Researcher: The target is subunit F of a Thermoproteota ATP synthase, possibly just one domain of it. Where does the minibinder sit?

Modeller: On a largely hydrophobic site formed by helices, strands and nearby loops. All structures and changes in binding here are computed, not measured.

Researcher: The target sequence is: MAARRVVVVADTYTVYAFRLLGVEGYSVNSPREAARVVESLIPREDVGLVLLSAEYFDEAREAVDRFRRARSDAVIARLPTVREPGRPMDVQRELLRALGMG

The starting binder, which is the initial template, is: MDLASFLLFIYALALPLLWAVEQVKALVRRARAKGRVSRRLLRLAIAIAEEANEIARRAVKFTGLGDESVERQLEENEEFIEELKRELRRR

The predicted pose of the binder on its target:
């Protein structure tokens, strides 16, 4: 059976937003907590894509690397931070346009 | 948080999902170039791309913020996925 579920590991607001879209999410508040959740997803054979918040990705790198080694049938990807304080709205729109999305 | 900012936040969640679909396309393209497309590769590519694109479409639909460019991208991704499904059936 091919893995097909998407799981989000991020801050509470991001997780809540993904849950509104029907996506399983795990709210974390630290890199240590993020690492534990990522490792707990390794045996989840139904999971094909893990989106890990960019703010934890580098600090949880050992867990990310372990996931990648254990799950060649899945992808773990960086979830960009879209909630940075003071970021101009026009910059976000330009980034969306540059990616061919707006 | 005001409504406009919240909706833009939800809409922006489509970006990593659309990027994931682009990575699947690149993987399939590389496999085709090497003559190494397998049934397993097709099943995996379909599973990931279809789920990612569906969630991205939900974000666009929920917010009502989709423009012609993003709607075209979602449709192109669906066509890509259908092509893979047809190829899988031929094997």
């Amino acid at each position: 059976m091919a893995a097909r579920r998407v799981v989000v590991v991020a801050d509470t607001y991001t997780v809540y937003a993904f849950r509104l879209l029907g996506v399983e999410g795990y709210s974390v508040n630290s890199p240590r907590e993020a690492a534990r959740v990522v490792e707990s997803l390794i045996p989840r054979e139904d999971v094909g894509l893990v989106l890990l918040s960019a703010e934890y990705f580098d600090e949880a790198r050992e867990a990310v690397d372990r996931f990648r080694r254990a799950r060649s049938d899945a992808v773990i990807a960086r979830l960009p931070t879209v909630r940075e304080p003071g970021r101009p709205m026009d910059v976000q729109r330009e980034l969306l346009r540059a990616l061919g999305m707006g | 948080m005001d409504l406009a900012s919240f909706l833009l936040f939800i809409y922006a969640l489509a970006l990593p999902l659309l990027w994931a679909v682009e990575q699947v396309k690149a993987l399939v393209r590389r496999a085709r170039a090497k003559g190494r497309v397998s049934r397993r590769l097709l099943r995996l590519a379909i599973a990931i791309a279809e789920e990612a694109n569906e969630i991205a479409r939900r974000a666009v639909k929920f917010t009502g913020l989709g423009d012609e460019s993003v709607e075209r991208q979602l449709e192109e991704n669906e066509e890509f996925i259908e092509e893979l499904k047809r190829e899988l059936r031929r094997r």

Each mutant builds on the template, the best binder so far. What does arginine 40 to lysine do, in binder helix 2?

Modeller: Arg40 only grazes target Asp73. Predicted binding is essentially unchanged. Lysine rests against target Leu99, apparently an even trade, so the template stays.

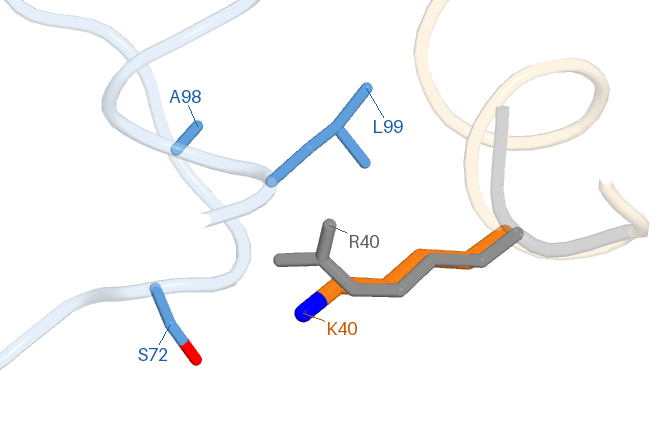
Arginine 40 to lysine near target Ser72, Ala98 and Leu99, with old side chains gray, new ones orange and target residues blue. Only one of the repeated predictions is pictured each time, with dashes for its possible hydrogen bonds; some don't hold up in repeat predictions, and the text doesn't count them.

Researcher: And isoleucine 55 to alanine, in the same helix?

Modeller: Ile55 packs against target Val6, Leu21 and Val23. The mutant is a far poorer predicted binder, with no reliable pose. Alanine probably leaves that hydrophobic patch unfilled.

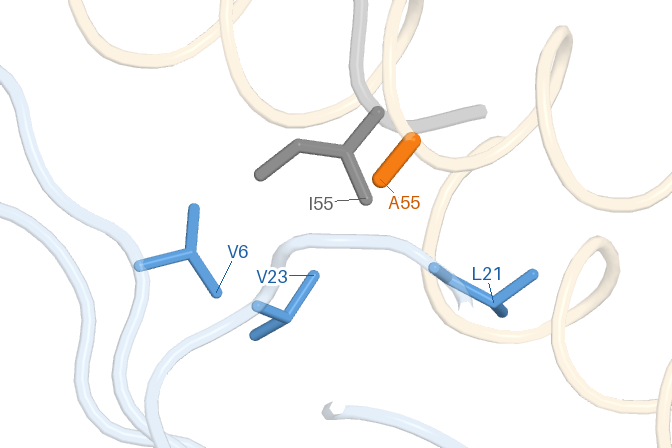
Isoleucine 55 to alanine, with target Val6, Leu21 and Val23.

Researcher: What about isoleucine 10 to serine, in helix 1, with glutamate 51 to threonine?

Modeller: Ile10 lies on target Ala17 and Leu21, and Glu51 on target Val6. The modelled interface deteriorates sharply, leaving the placement uncertain. Small, polar serine seems ill suited to that nonpolar surface, though either mutation could be responsible.

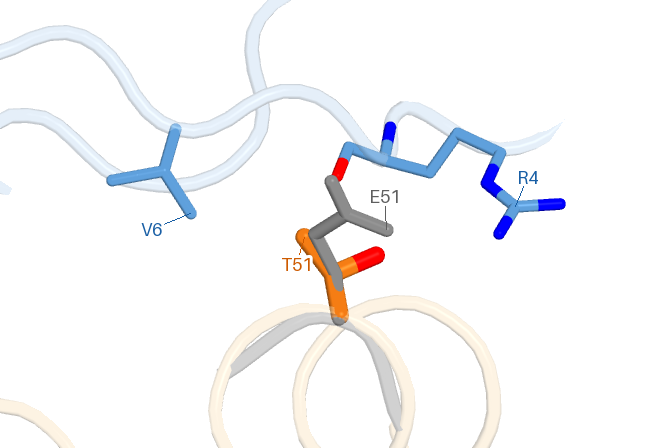
Glutamate 51 to threonine, overlaid on the template's pose, with target Arg4 and Val6.

Researcher: Take leucine 17 to valine, glutamate 51 to glutamine, arginine 58 to histidine and aspartate 67 to proline.

Modeller: Leu17 brushes target Phe18 and Leu51, Glu51 meets target Val6, and Arg58 packs on target Leu21 and hydrogen-bonds to its backbone. Asp67, in a loop, has no lasting contact. This is expected to be a much weaker binder, and no dependable pose emerges. Histidine may be too short for arginine's bond, but the mutations can't be separated.

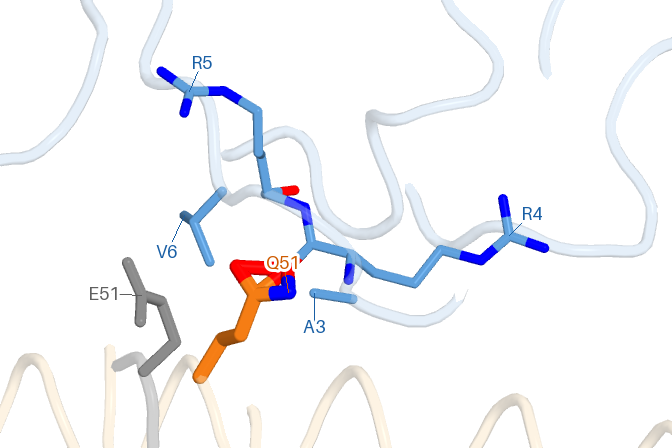
Glutamate 51 to glutamine, with target Ala3, Arg4, Arg5 and Val6.

Researcher: How does alanine 59 to lysine fare?

Modeller: Ala59 sits against target Leu21. The modelled interface deteriorates severely, and the binder has no convincing placement. There is probably little room for a long, charged side chain.

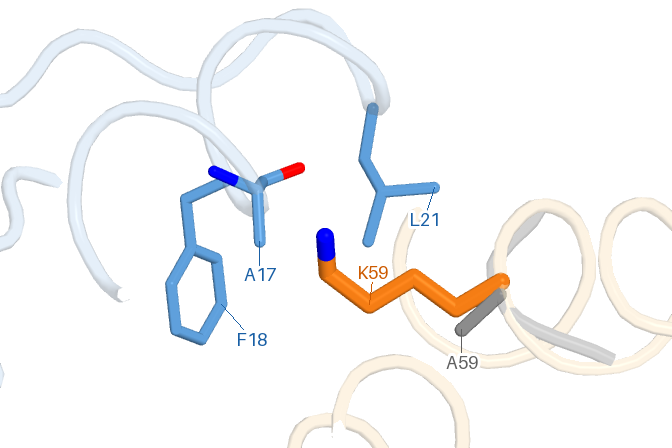
Alanine 59 to lysine, overlaid on the template's pose, with target Ala17, Phe18 and Leu21.

Researcher: Suppose we combine tryptophan 19 to serine and leucine 27 to valine.

Modeller: Neither helix 1 residue touches the target consistently. The mutant is a far better predicted binder and becomes the template. Ser19 still makes no steady contact, but Val27 packs against target Gln92, Leu95 and Leu96. Binder Pro16 gains target Met89, and binder Gln23 hydrogen-bonds to the backbone of target Met89 and Val91. Less bulk may let the target's C-terminal region settle against helix 1, through either mutation or both.

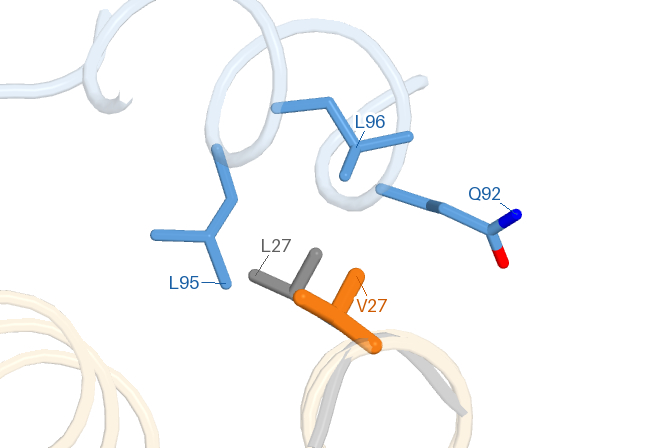
Leucine 27 to valine, with target Gln92, Leu95 and Leu96.

Researcher: Consider isoleucine 10 to alanine, arginine 30 to lysine, leucine 41 to isoleucine and glutamate 51 to histidine.

Modeller: On the target, Ile10 covers Ala17 and Leu21, Arg30 skims Leu96, Leu41 meets Leu99, and Glu51 meets Val6. We expect a much weaker binder. His51 adds a backbone hydrogen bond to target Arg4, Ile41 keeps its partner and Lys30 stays marginal. Ala10, however, loses contact, and binder Ile55 leaves target Leu21. Lost hydrophobic packing plausibly outweighs the new bond.

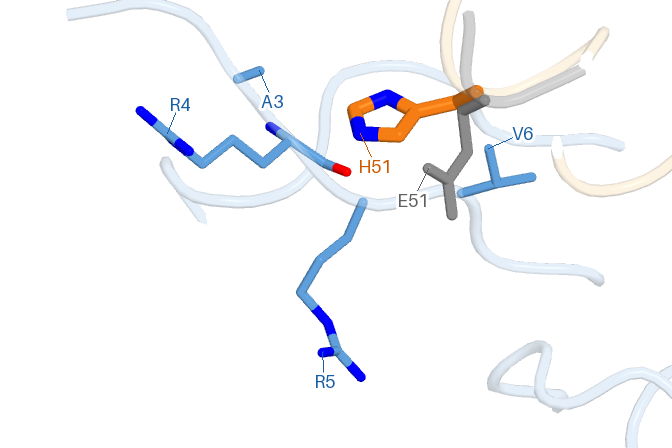
Glutamate 51 to histidine, with target Ala3, Arg4, Arg5 and Val6.

Researcher: What of proline 16 to phenylalanine, arginine 40 to lysine, glutamate 51 to serine and phenylalanine 62 to leucine?

Modeller: In this template, Pro16 touches target Pro80 and Met89, Arg40 target Leu99, and Glu51 target Val6, while Phe62 grazes target Leu21. The modelled interface improves, and all four carry forward. Phe16 also reaches target Leu79, and Lys40 hydrogen-bonds to the backbone of target Ser72 and Ala98. Ser51 and Leu62 make only glancing contact. The ring may fill a nonpolar hollow and regularize the helix, but its share isn't isolated.

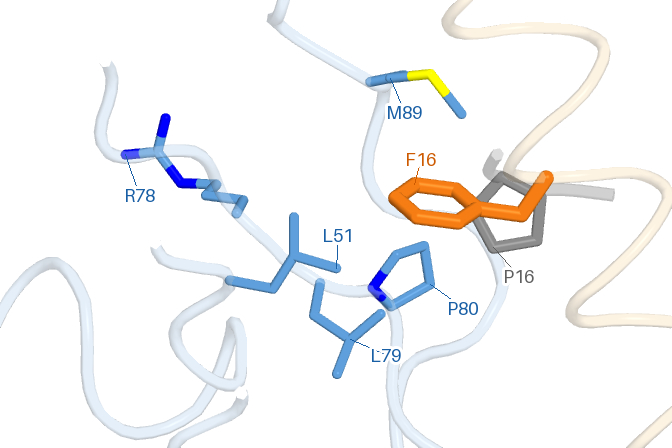
Proline 16 to phenylalanine, with target Leu51, Leu79, Pro80 and Met89.

Researcher: How about lysine 40 to isoleucine, alanine 47 to asparagine, alanine 59 to proline and leucine 62 to alanine?

Modeller: Lys40 makes those backbone bonds, Ala47 rests on target Arg4, Ala59 on target Leu21, and Leu62 brushes target Leu20 and Leu21. The result is a much poorer predicted binder. Ile40 cannot make the bonds, and Ala62 loses contact. Asn47 and Pro59 keep their partners, though proline may distort helix 2.

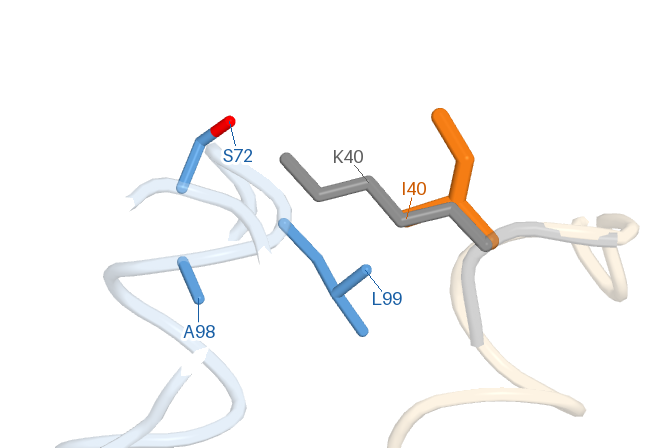
Lysine 40 to isoleucine, with target Ser72, Ala98 and Leu99.

Researcher: And isoleucine 10 to methionine, phenylalanine 16 to leucine, serine 19 to aspartate and leucine 44 to aspartate?

Modeller: Ile10 and Phe16 pack as before, Ser19 has no partner, and Leu44 lies against target Asp73, Ala74, Leu95 and Leu99. The modelled interface deteriorates greatly. Met10 retains only target Leu21, Leu16 only target Pro80, and Asp19 remains unpaired. Asp44 merely grazes target Asp73, so charge repulsion may compound the lost packing.

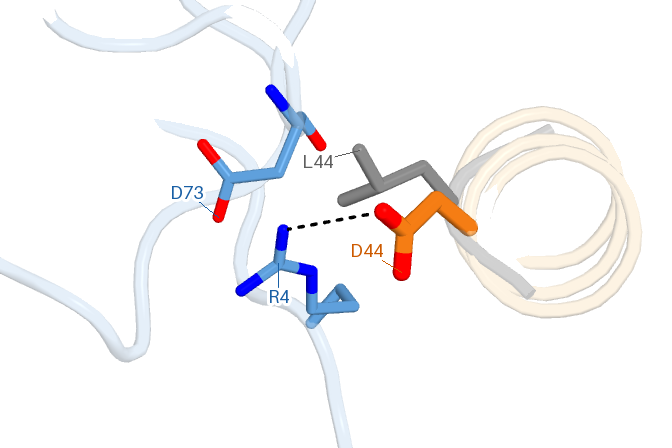
Leucine 44 to aspartate, with target Arg4 and Asp73.

Researcher: What does alanine 47 to aspartate do alone?

Modeller: Ala47 packs against target Arg4. The mutant is neither a better nor a poorer predicted binder, and isn't kept. Aspartate forms a salt bridge with Arg4 and bonds to its backbone, but the cost of shedding water may cancel the gain.

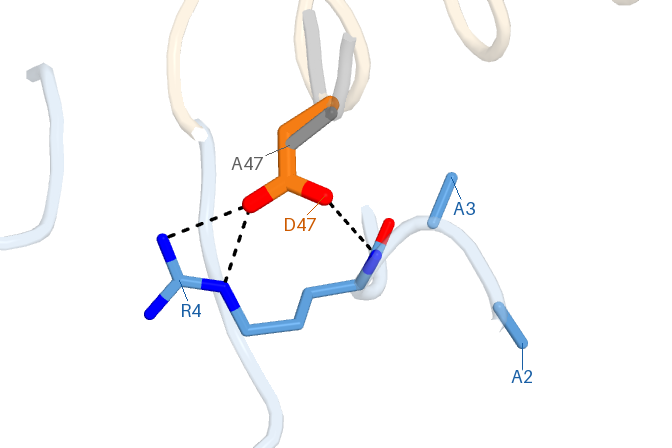
Alanine 47 to aspartate, with target Ala2, Ala3 and Arg4.

Researcher: Take leucine 8 to arginine, isoleucine 48 to valine, leucine 62 to methionine and threonine 63 to serine.

Modeller: Ile48 contacts target Val75 and Leu95, Leu62 skims target Leu20 and Leu21, and the others have no steady partner. The modelled interface holds about level, so the template stands. Val48 gives up Leu95 while Met62 packs more fully on its two leucines, perhaps offsetting it. Arg8 and Ser63 remain uninvolved.

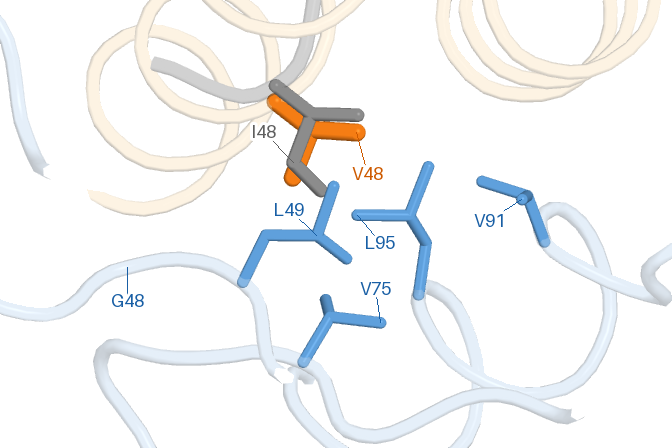
Isoleucine 48 to valine, with target Leu49, Val75, Val91 and Leu95.

Researcher: What happens with glutamine 23 to leucine, alanine 26 to histidine, lysine 40 to glutamine and leucine 41 to threonine?

Modeller: Gln23 now hydrogen-bonds to the backbone of target Val91 and Gln92, and Ala26 brushes that Gln92. Lys40 has its backbone bonds and, like Leu41, touches target Leu99. A far weaker binder is expected. The pose shifts, Gln40 only skims target Ser72, and the other three lose contact. Leucine's side chain cannot hydrogen-bond, which probably helps loosen the C-terminal region.

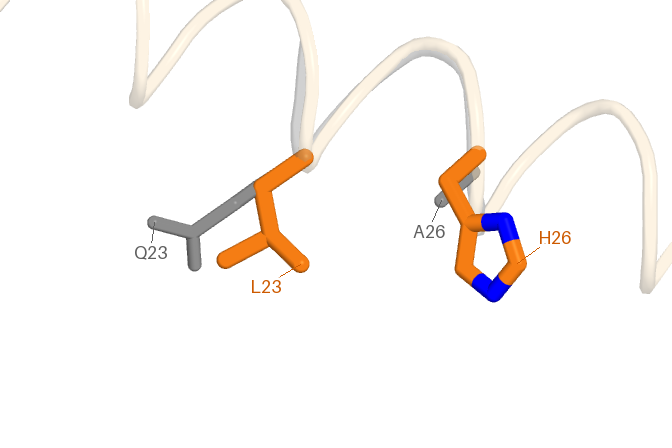
Glutamine 23 to leucine and alanine 26 to histidine.

Researcher: And leucine 13 to glutamate, glutamine 23 to arginine, alanine 26 to lysine and isoleucine 55 to glutamine?

Modeller: Leu13 packs on target Phe18, Gln23 and Ala26 sit by target Gln92, and Ile55 covers target Val6, Leu21 and Val23. This is a far poorer predicted binder, without a trustworthy pose. Polar groups on hydrophobic patches are a likely cause, consistent with position 55's earlier sensitivity.

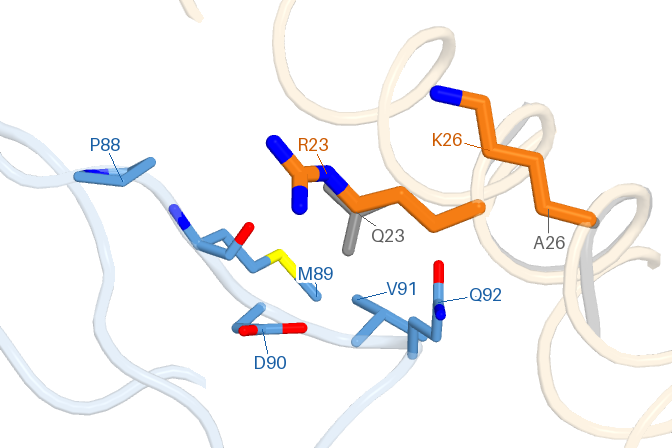
Glutamine 23 to arginine and alanine 26 to lysine, with target Met89, Asp90, Val91 and Gln92.

Researcher: What about serine 5 to alanine with phenylalanine 9 to valine?

Modeller: Ser5 grazes target Tyr13, while Phe9 spans target Tyr13, Thr14, Ala17 and Val82. The modelled interface deteriorates. Ala5 behaves like serine, but Val9 reaches only Tyr13, suggesting that the broad ring matters.

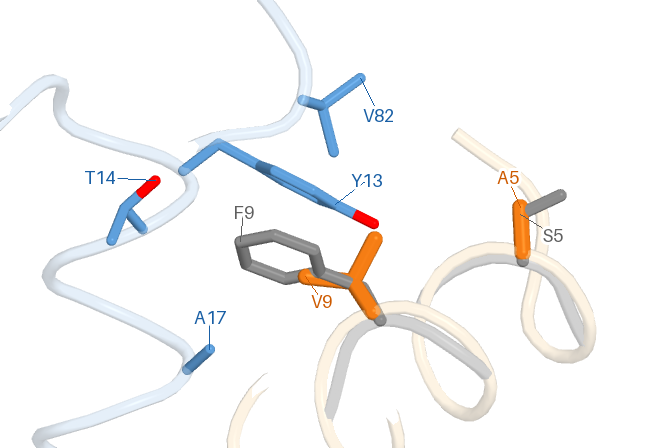
Phenylalanine 9 to valine and serine 5 to alanine, with target Tyr13, Thr14, Ala17 and Val82.

Researcher: How does alanine 20 to isoleucine fare?

Modeller: Ala20 touches target Met89. The mutant is expected to be a stronger binder and becomes the template. Ile20 packs against target Val91 instead. The larger hydrophobic side chain probably fills spare room, even though binder Phe16 loses target Met89.

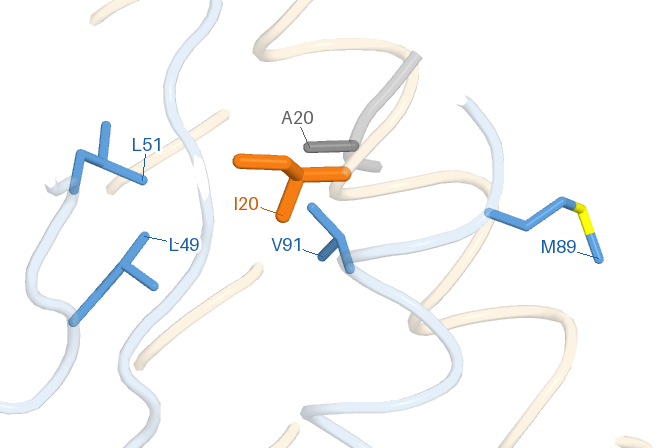
Alanine 20 to isoleucine, with target Leu49, Leu51, Met89 and Val91.

Researcher: Consider valine 24 to methionine, arginine 30 to glutamine, alanine 47 to tyrosine and arginine 58 to isoleucine.

Modeller: On the target, Val24 meets Leu95, Arg30 meets Leu96, Ala47 meets Arg4, and Arg58 bonds to Leu21's backbone. The combination is a poorer predicted binder. Tyr47 adds target Gly48 and a bond to target Arg5's backbone, but Met24 and Gln30 lose contact, and Ile58 packs without hydrogen bonding. The losses seem to dominate.

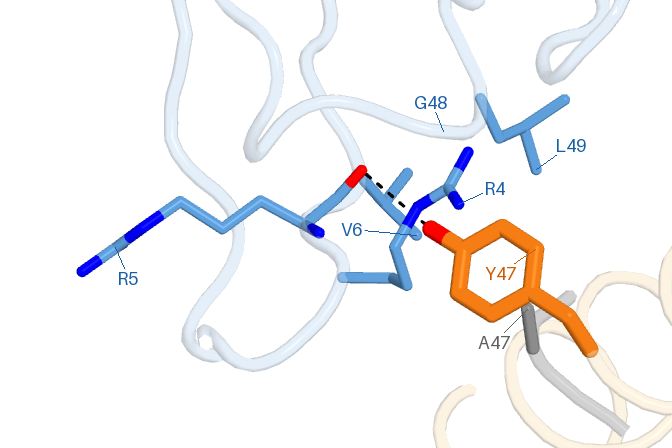
Alanine 47 to tyrosine, with target Arg4, Arg5 and Gly48.

Researcher: And alanine 26 to serine with leucine 44 to lysine?

Modeller: Ala26 skims target Gln92, and Leu44 now contacts target Asp73 and Leu99. Expected binding hardly moves, so neither is kept. Ser26 stays marginal, while Lys44 preserves both partners and bonds to target Ala98's backbone. Unlike aspartate, lysine has a long hydrocarbon stem that can presumably stand in for leucine.

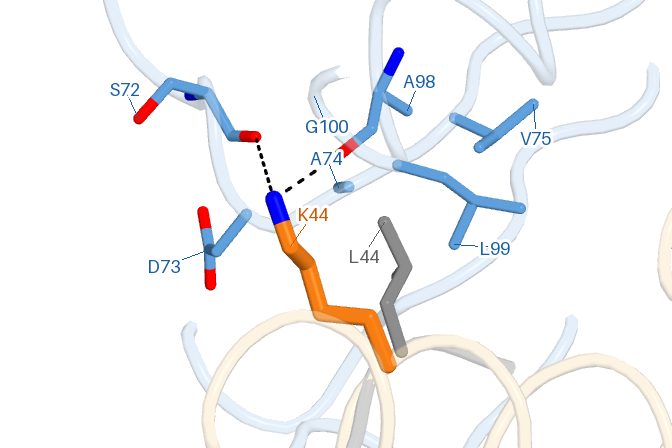
Leucine 44 to lysine, with target Asp73, Ala98 and Leu99.

Researcher: What does glutamate 50 to methionine do?

Modeller: Glu50 has no lasting target contact. The modelled interface is about as good as before, and the template stays. Met50 packs against target Ala2 and Ala3, but that end of the chain may be too mobile to contribute.

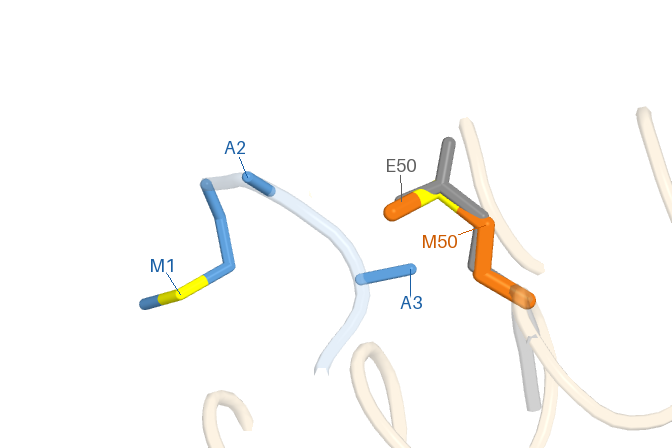
Glutamate 50 to methionine, with target Met1, Ala2 and Ala3.

Researcher: Which design comes out best overall?

Modeller: The template carrying Phe16, Ser19, Ile20, Val27, Lys40, Ser51 and Leu62. It is a far better predicted binder than the start, with a confidently modelled interface.

Its sequence is: MDLASFLLFIYALALFLLSIVEQVKAVVRRARAKGRVSRKLLRLAIAIAESANEIARRAVKLTGLGDESVERQLEENEEFIEELKRELRRR

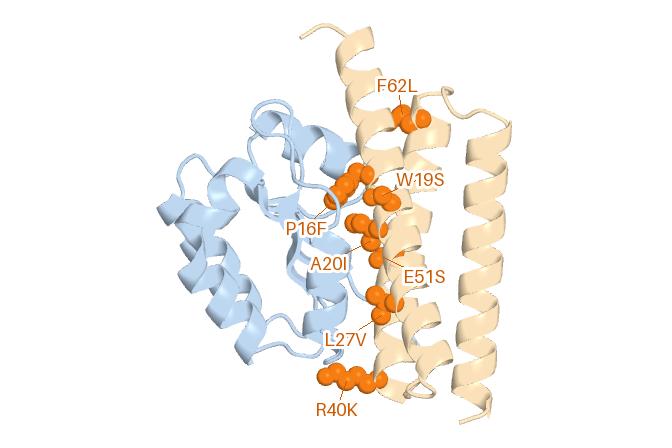
The final complex, with the target pale blue, the binder pale orange and side chains differing from the start as orange spheres.

Researcher: So what does this target want from a binder?

Modeller: The predictions favor hydrophobic cover around target Ala17, Phe18 and Leu21, from binder Phe9, Ile10, Leu13 and Ile55, with small Ala59 alongside. They also favor engaging the target's C-terminal region with an aromatic ring at binder position 16 and branched nonpolar residues at 20, 24 and 27. Binder Gln23 and Arg58 supply hydrogen bonds to the target backbone. Single mutations support positions 20, 55 and 59, while the rest is inferred from groups.

Extra contacts near the target's N-terminus bring no clear predicted gain. The predictions argue against shrinking the hydrophobic anchors or making them polar, crowding position 59, putting aspartate beside target Asp73, and giving up the backbone hydrogen bonds of Gln23 and Arg58.